# A nanobody against a cupin domain-containing protein

The target was a cupin domain-containing protein from Bacteroidota: MRNLILTIGLFTTLMSGTAYAQQSGVTRTDLQRHTIEAAGYETIQARIDLEPGTSVGMHSHPGEEVIYVLEGIFEYQLEGEDPVILKAGEVLFVPAGKNHSAKNIGAVKASELATYIVRKDKPLLLFKK

The starting binder was a nanobody, numbered sequentially along its chain: EVQLVESGGGLVQAGESLRLSCAASGSLSSKAVFGWYRQPPGKQREGVAAIDGEGEQFYAESVKGRFAISKANAKNTVYLQMNSLRPEDTAVYYCKVWQRSLDYWGQGTQVTVSS

Computed backbone of the complex, before any changes:
């Protein structure tokens, strides 16, 4: 699995603002990454853009994710819970290690601002097979 | 199950208007999200407009100001009013509905805009 974008986002100034699609129609743009006072943790912000009808499959993070929807219509599915539909200005909290997916269910581009509070020594994305 | 039938396509000259209809049959959720997509000749299918269960409308930049999506809930029908048509709007137009985590697609209707 190529999680190189996420694991080297702190160390790749060439890739700052650079997007790599995990799946066709999904673009992650790294915005910032900072070590925080909680030892072994960092905060990461990224903008995730989904073309109409595309999705990010079930995955988890080694820490919490706070999502703010910037535009469009998303379906978010946390494993074991009913899916939720969120639009611009709406938010979602994803607990550490919780598997979840995101899908653009509209016919226009959808974008979210994702803020992560995660372990520095682990890959940001762990996809469920 | 949901079935979608598009109608209203045809051949028009640049600058003219068309109105597409998407009639839905079957059980619809009040949270259903409808979308119009199009596939231009030789290109991948692209999104055009969407309308959600609350009636909020969304448009691709290429059609904003020219196209209008609407729905008549009593008729389970979604419309796409297409004004000021251009040759680049030529495509097969598809209706899609998302509900209960599933997508349902119509068969498509051809729109051809001659210069």
């Amino acid at each position: 699995m190529r999680n190189l974008i996420l694991t080297i986002g702190l160390f790749t100034t060439l890739m700052s603002g650079t997007a790599y699609a995990q799946q066709s129609g999904v673009t992650r743009t790294d915005l910032q990454r900072h070590t925080i006072e909680a030892a072994g943790y960092e905060t990461i912000q990224a903008r995730i853009d989904l073309e109409p009808g595309t999705s990010v499959g079930m995955h988890s993070h080694p820490g919490e994710e706070v999502i703010y929807v910037l535009e469009g219509i998303f379906e978010y599915q946390l494993e074991g819970e009913d899916p939720v539909i969120l639009k611009a200005g709406e938010v979602l909290f994803v607990p550490a290690g919780k598997n979840h997916s995101a899908k653009n269910i509209g016919a226009v581009k959808a974008s979210e601002l994702a803020t992560y509070i995660v372990r520095k020594d682990k890959p940001l994305l762990l996809f469920k097979k | 199950e949901v079935q979608l039938v598009e109608s209203g396509g045809g051949l028009v000259q640049a600058g003219e208007s068309l109105r597409l209809s998407c009639a839905a049959s079957g059980s619809l959720s009040s949270k259903a999200v409808f979308g119009w997509y199009r596939q231009p000749p030789g290109k991948q299918r692209e999104g055009v407009a969407a309308i959600d269960g609350e009636g909020e409308q969304f448009y691709a930049e290429s059609v904003k100001g020219r196209f209008a999506i609407s729905k008549a809930n009593a008729k389970n029908t979604v419309y796409l009013q297409m004004n000021s048509l251009r040759p680049e709007d030529t495509a097969v137009y598809y209706c899609k509905v998302w509900q209960r985590s599933l997508d349902y697609w119509g068969q498509g209707t051809q729109v051809t805009v001659s210069s």

All structures and binding outcomes here were predicted from models of the target–binder complex, and none was measured.

## CDR2 and the target's Lys87

The first mutant combined Glu54 to Asp, Gly55 to Asp, Glu56 to Asp and Phe58 to Tyr, all in the binder's CDR2. Both glutamates had formed salt bridges with the target's Lys87, Gly55 had no steady contact, and Phe58 lay against the target's Gly72, Ile73 and Val108. Predicted affinity was higher, and this mutant replaced the starting design as the reference, the running best on which new mutants were built and against which they were judged. The contacts were essentially unchanged. Shorter acids may have held the lysine with less flexibility to lose, but no single substitution could be credited.

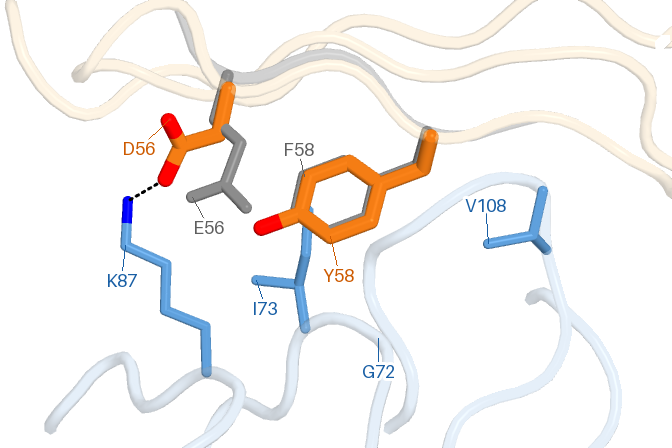
Phe58 to Tyr and Glu56 to Asp beside the target's Gly72, Ile73, Lys87 and Val108, with old side chains gray, new ones orange and target residues blue. The close-ups each come from a single predicted structure, whose polar contacts are dashed; the text counts only contacts that most of the models share.

## CDR3 near the target's Glu75

In the binder's CDR3, Gln99, which had no steady contact with the target, was changed to Thr. The substitution was predicted to be very harmful, and the complex could no longer be modelled with confidence. Contacts did not explain this, though a β-branched residue may have disturbed the loop's shape.

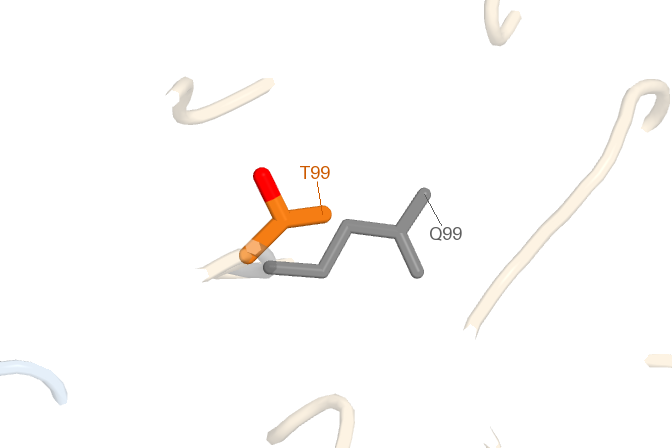
Gln99 to Thr, laid onto the reference's pose, with no target residue close enough to draw.

Ser101 to Thr altered a CDR3 residue that hydrogen-bonded to Glu75, on a strand of the target. This mutant was inferior by the score. Thr101 only grazed the target's Glu75 and Pro83, and the hydrogen bond was gone. Threonine still has a hydroxyl, so its extra methyl probably kept that group from lining up with the carboxylate.

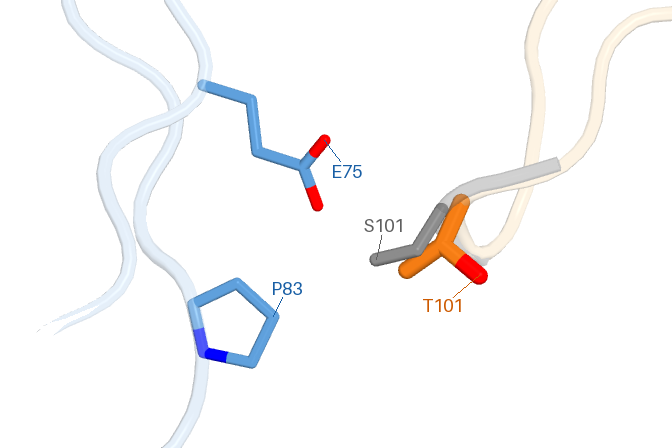
Ser101 to Thr near the target's Glu75 and Pro83.

Ser101 to Ile changed the same partner of the target's Glu75. Predicted affinity was far lower, and no reliable binding arrangement emerged. Isoleucine has no hydroxyl and places hydrocarbon beside a charged group, so both serine's small size and its polarity seemed to matter. The reference kept Ser101.

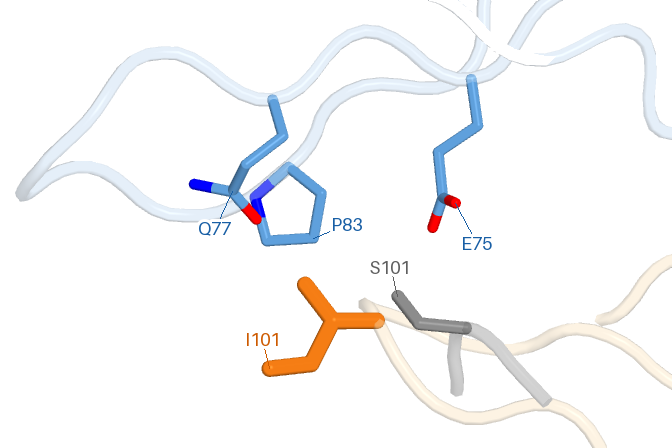
Ser101 to Ile near the target's Glu75, Gln77 and Pro83.

## The target's loops around Ile73 and Ala107

Tyr58 to Gln replaced the CDR2 ring that rested on the target's Gly72, Ile73 and Val108. The substitution was predicted to be helpful, and the mutant became the reference. Gln58 still packed against Ile73 and Val108, and its amide hydrogen-bonded to the backbone of the target's Ala107. In the framework, Tyr37 lost contact with the target's Pro52, and Val48 lost its backbone hydrogen bond to Ala107. The new bond apparently outweighed those losses: an exposed loop backbone offers polar partners even when the surrounding side chains are hydrophobic.

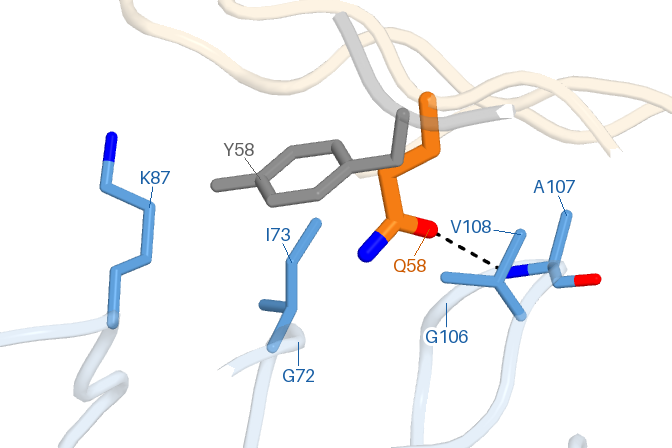
Tyr58 to Gln among the target's Gly72, Ile73, Ala107 and Val108.

The next mutant carried Val33 to Ala in CDR1, Asp52 to Tyr and Tyr59 to Lys in CDR2, and Asp103 to Glu in CDR3. Val33 had packed on the target's Ile105, and Tyr59 had brushed its Val108. Asp52 and Asp103 had formed salt bridges with the target's Lys87 and Lys103, respectively. The mutant was far inferior by the score. Tyr52 spread over the target's Ile73, Ile85 and Lys87, while Ala33 and Lys59 made only glancing contact. Positions 52 and 103 lost their salt bridges, as did the binder's Asp54. New contacts elsewhere, including a hydrogen bond from the binder's Lys96 to the target's Ile105 backbone, apparently could not replace the charge pairing, although no substitution was isolated.

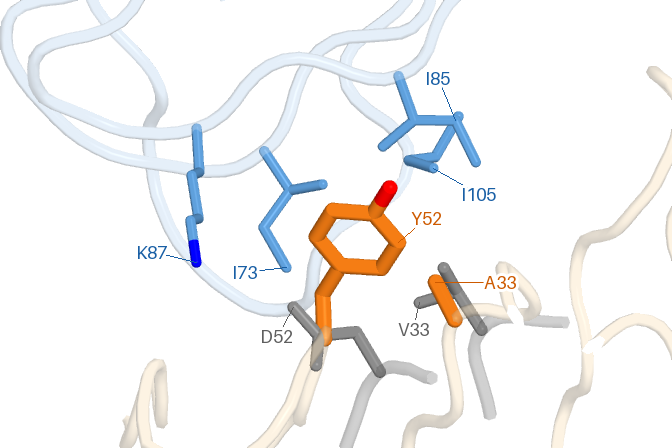
Asp52 to Tyr and Val33 to Ala beside the target's Ile73, Ile85, Lys87 and Ile105.

Gln58 to Met replaced the side chain that touched the target's Ile73 and Val108 and bonded to its Ala107 backbone. Predicted affinity fell steeply. Met58 packed on Gly72, Ile73 and Val108 much as the aromatic rings had, and the earlier framework contacts returned, while the binder's Val33 shifted from the target's Ile105 to Ile73. Methionine resembles glutamine in length but lacks its amide, which suggested that the side-chain hydrogen bond was worth more than added packing.

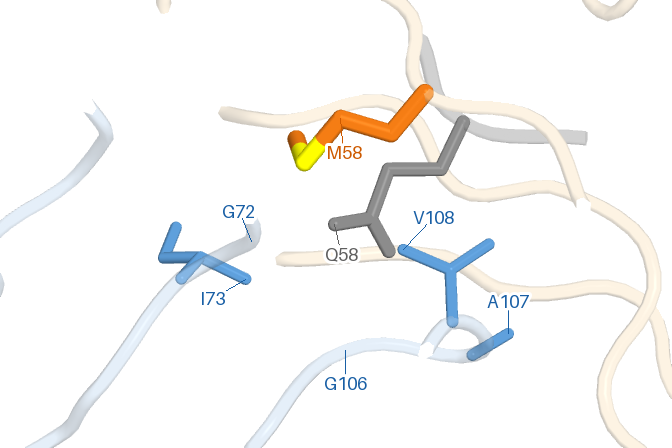
Gln58 to Met beside the target's Gly72, Ile73, Ala107 and Val108.

## The surface from Glu75 to Lys87 and Ile105

Trp98 to His changed a CDR3 residue that, in the reference, hydrogen-bonded to the target's Glu75 and packed on Glu75, Ile85 and Ile105. This mutant was superior by the score and became the new reference. His98 kept the hydrogen bond and the packing on Glu75 and Ile105, giving up only Ile85. A smaller, more polar ring may have suited the neighboring carboxylate better, though the contacts alone did not explain the gain.

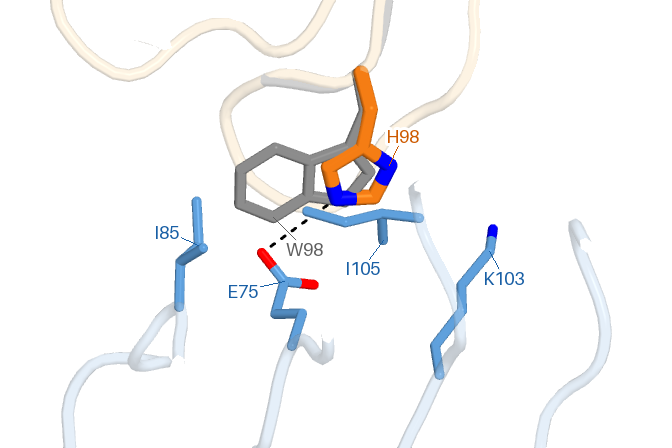
Trp98 to His among the target's Glu75, Ile85, Lys103 and Ile105.

Ala50 to Ile, Asp56 to Glu, His98 to Gln and Asp103 to Asn were then made together. Ala50, in CDR2, had sat against the target's Gly106 and Ala107, and His98 against its Glu75 and Ile105. The aspartates had paired with the target's Lys87 and Lys103. The combination was predicted to be very harmful, leaving the binder without a dependable placement. Crowding at position 50, loss of the ring at 98 or loss of charge at 103 could each have contributed.

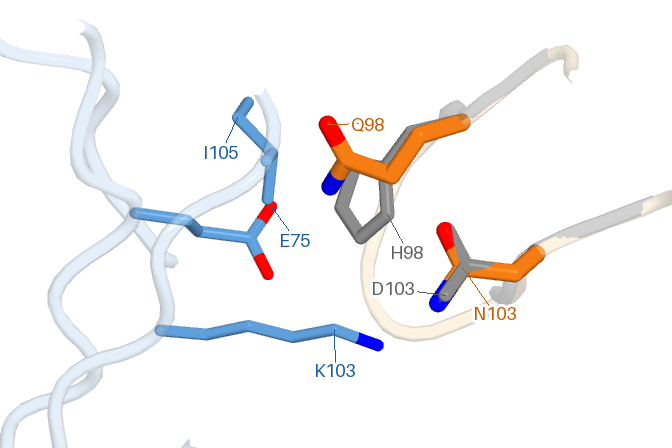
His98 to Gln and Asp103 to Asn, laid onto the reference's pose, near the target's Glu75, Lys103 and Ile105.

Val33 to Pro altered the CDR1 residue resting on the target's Ile105. Predicted affinity was lower. Pro33 packed on the target's Ile85 instead, and the binder's Ser101 gained a backbone hydrogen bond to the target's Glu75. Valine's contact with Ile105 may have been more useful, or proline may have strained the binder's backbone.

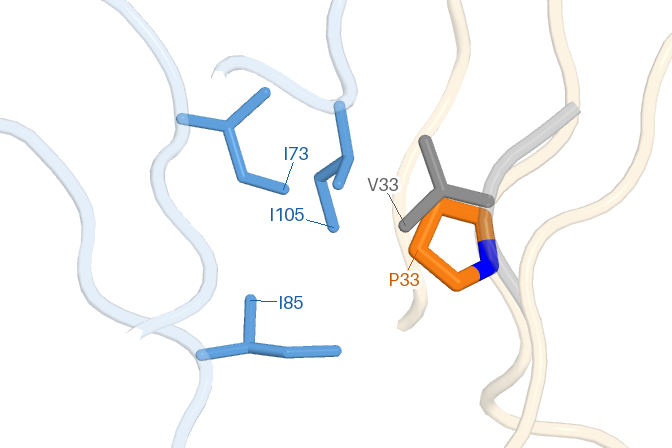
Val33 to Pro near the target's Ile73, Ile85 and Ile105.

Another mutant combined Asp54 to Gln, Gln58 to Leu, His98 to Phe and Ser101 to Thr. On the target, Asp54 had paired with Lys87, Gln58 had bonded to the Ala107 backbone, and His98 and Ser101 had bonded to Glu75. It proved far inferior by the score, and its binding geometry was uncertain. Each substitution removed or threatened a polar interaction, so the losses probably accumulated. Only Thr101 had been tested alone, where it was already predicted to be harmful.

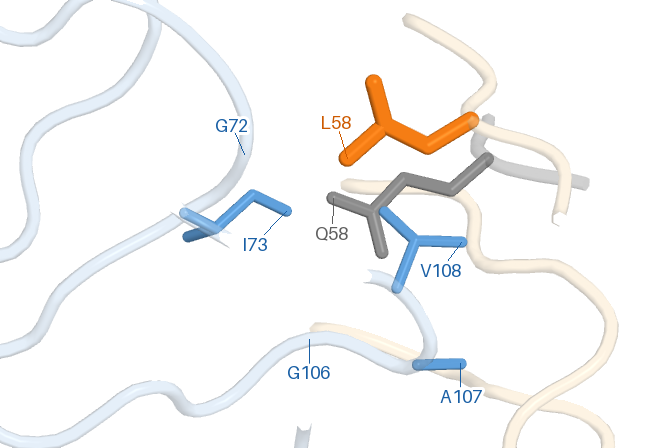
Gln58 to Leu beside the target's Gly72, Ile73, Ala107 and Val108.

Asp52 to Glu lengthened an acid that packed against the target's Lys87 and formed a salt bridge with it. The substitution was predicted to be harmful. Glu52 kept both interactions, but the binder's Asp54 lost its own bridge. Because these acids shared one lysine, an extra methylene probably upset the geometry for a neighbor.

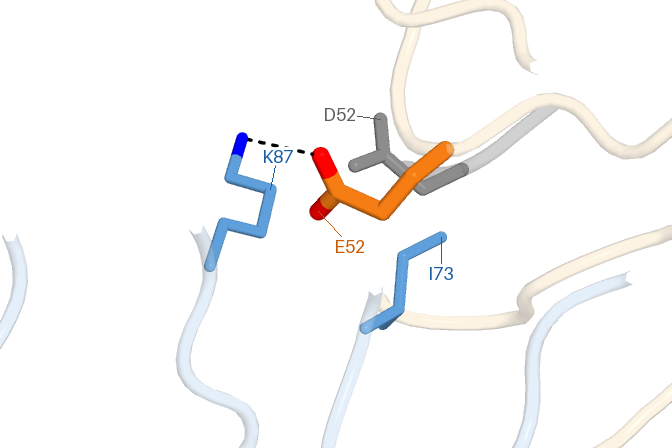
Asp52 to Glu beside the target's Ile73 and Lys87.

## The target's Lys103–Val108 stretch and its neighbors

Ala50 to Asn enlarged the residue lying against the target's Gly106 and Ala107. The change was predicted to be harmless but brought no clear gain, so the reference kept alanine. Asn50 preserved the packing and hydrogen-bonded to the Ala107 backbone. The binder's Gln58 lost its own bond there and shifted from the target's Ile73 to Gly72. One amide seemed simply to have taken over from the other.

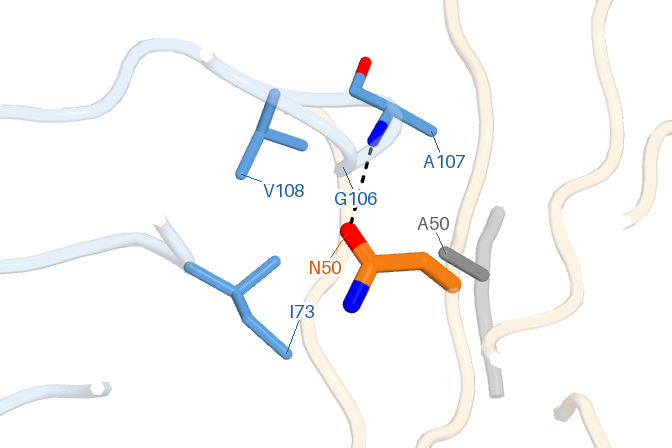
Ala50 to Asn near the target's Ile73, Gly106, Ala107 and Val108.

His98 to Leu replaced the ring that bonded to the target's Glu75 and packed on Glu75 and Ile105. Predicted affinity was much lower. Leu98 retained only the Ile105 contact. Tryptophan and histidine both offer a ring NH to a carboxylate, whereas leucine does not, so hydrophobic packing alone appeared insufficient here.

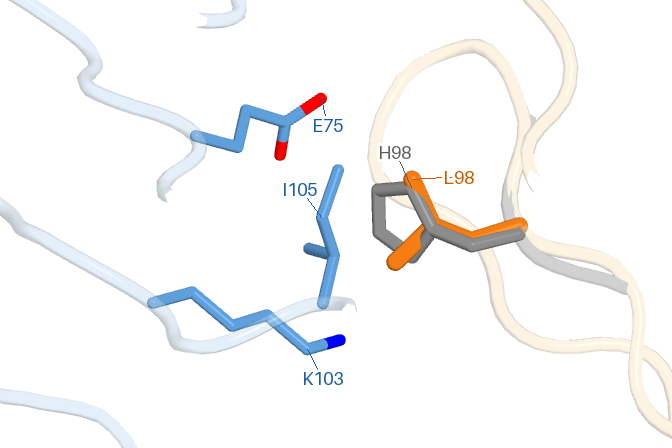
His98 to Leu among the target's Glu75, Lys103 and Ile105.

Val33 to His, Asp54 to Tyr, Lys96 to Arg and Ser101 to Ala were introduced together. Val33 had packed on the target's Ile105, which Lys96 in CDR3 only skimmed. Asp54 had paired with the target's Lys87, and Ser101 with its Glu75. This set was predicted to be very harmful. His33 reached the target's Ile73 as well as Ile105, Arg96 packed on Ile105 and bonded to its backbone, and the binder's Tyr37 traded the target's Ala107 for Pro52. However, Tyr54 had no steady partner and Ala101 made only faint contacts. The lost salt bridge and hydrogen bond plausibly outweighed the gains.

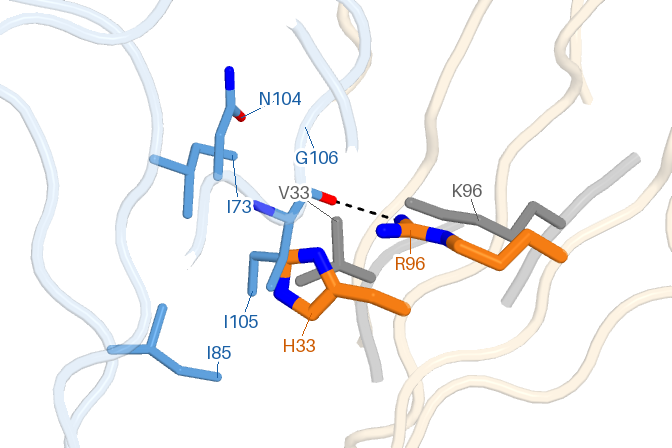
Val33 to His and Lys96 to Arg near the target's Ile73, Ile85, Ile105 and Gly106.

A further mutant joined Val33 to Ala, Asp52 to Ser, Tyr59 to Pro and Asp103 to Ser. The old residues had contacted the target's Ile105, Lys87, Val108 (lightly) and Lys103, respectively. It was inferior by the score. Ala33 and Pro59 kept their predecessors' contacts, but Ser52 packed on the target's Ile73 instead of Lys87, and Ser103 had no steady partner. The binder's Asp56 also lost its salt bridge and Gln58 its hold on the target's Ile73 and Ala107, although Ser101 gained a backbone bond to Glu75. Weakened charge pairing was again a likely cause, with no single substitution provably responsible.

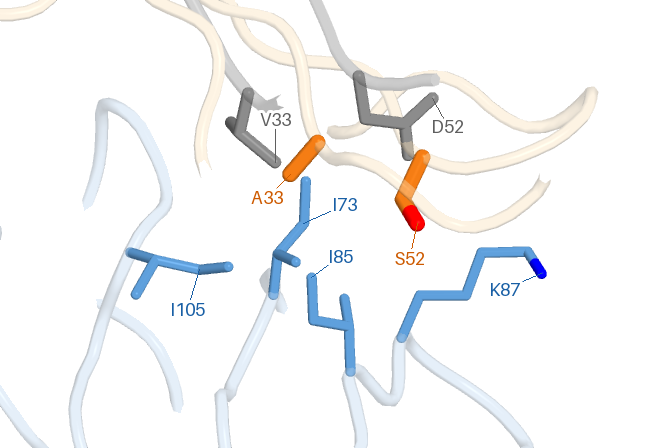
Val33 to Ala and Asp52 to Ser beside the target's Ile73, Ile85, Lys87 and Ile105.

## The whole interface

The best design was the reference established by Trp98 to His: EVQLVESGGGLVQAGESLRLSCAASGSLSSKAVFGWYRQPPGKQREGVAAIDGDDDQQYAESVKGRFAISKANAKNTVYLQMNSLRPEDTAVYYCKVHQRSLDYWGQGTQVTVSS

Relative to the start, it carried Glu54 to Asp, Gly55 to Asp, Glu56 to Asp, Phe58 to Gln and Trp98 to His. Its predicted affinity was far higher, and its interface was modelled with confidence.

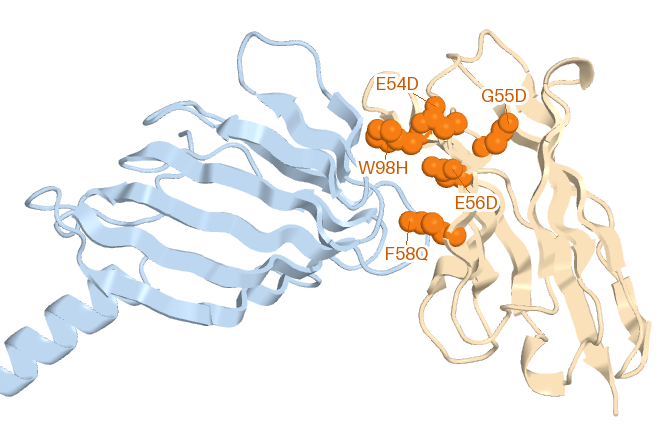
The final complex, with the target pale blue, the binder pale orange and side chains that differ from the start shown as orange spheres.

The predictions favored a binder that met this target's charged and backbone groups with precisely sized polar side chains. Aspartates at binder positions 52, 54 and 56 surrounded the target's Lys87, and another at 103 paired with its Lys103, although only position 52 was tested alone. The target's Glu75 was best served by a compact hydrogen-bonding ring at 98 and serine at 101. Its Ala107 backbone favored an amide partner, supplied by Gln58, with no added benefit from Asn50. The binder's Val33, Tyr37 and Ala50 completed the contact along the target's Ile105 to Ala107.

The predictions argued against nonpolar replacements at 58 and 98, branching at 101, a longer acid at 52, proline at 33 and combinations that stripped away salt bridges. They also favored leaving Gln99 in place, despite its lack of a steady contact with the target.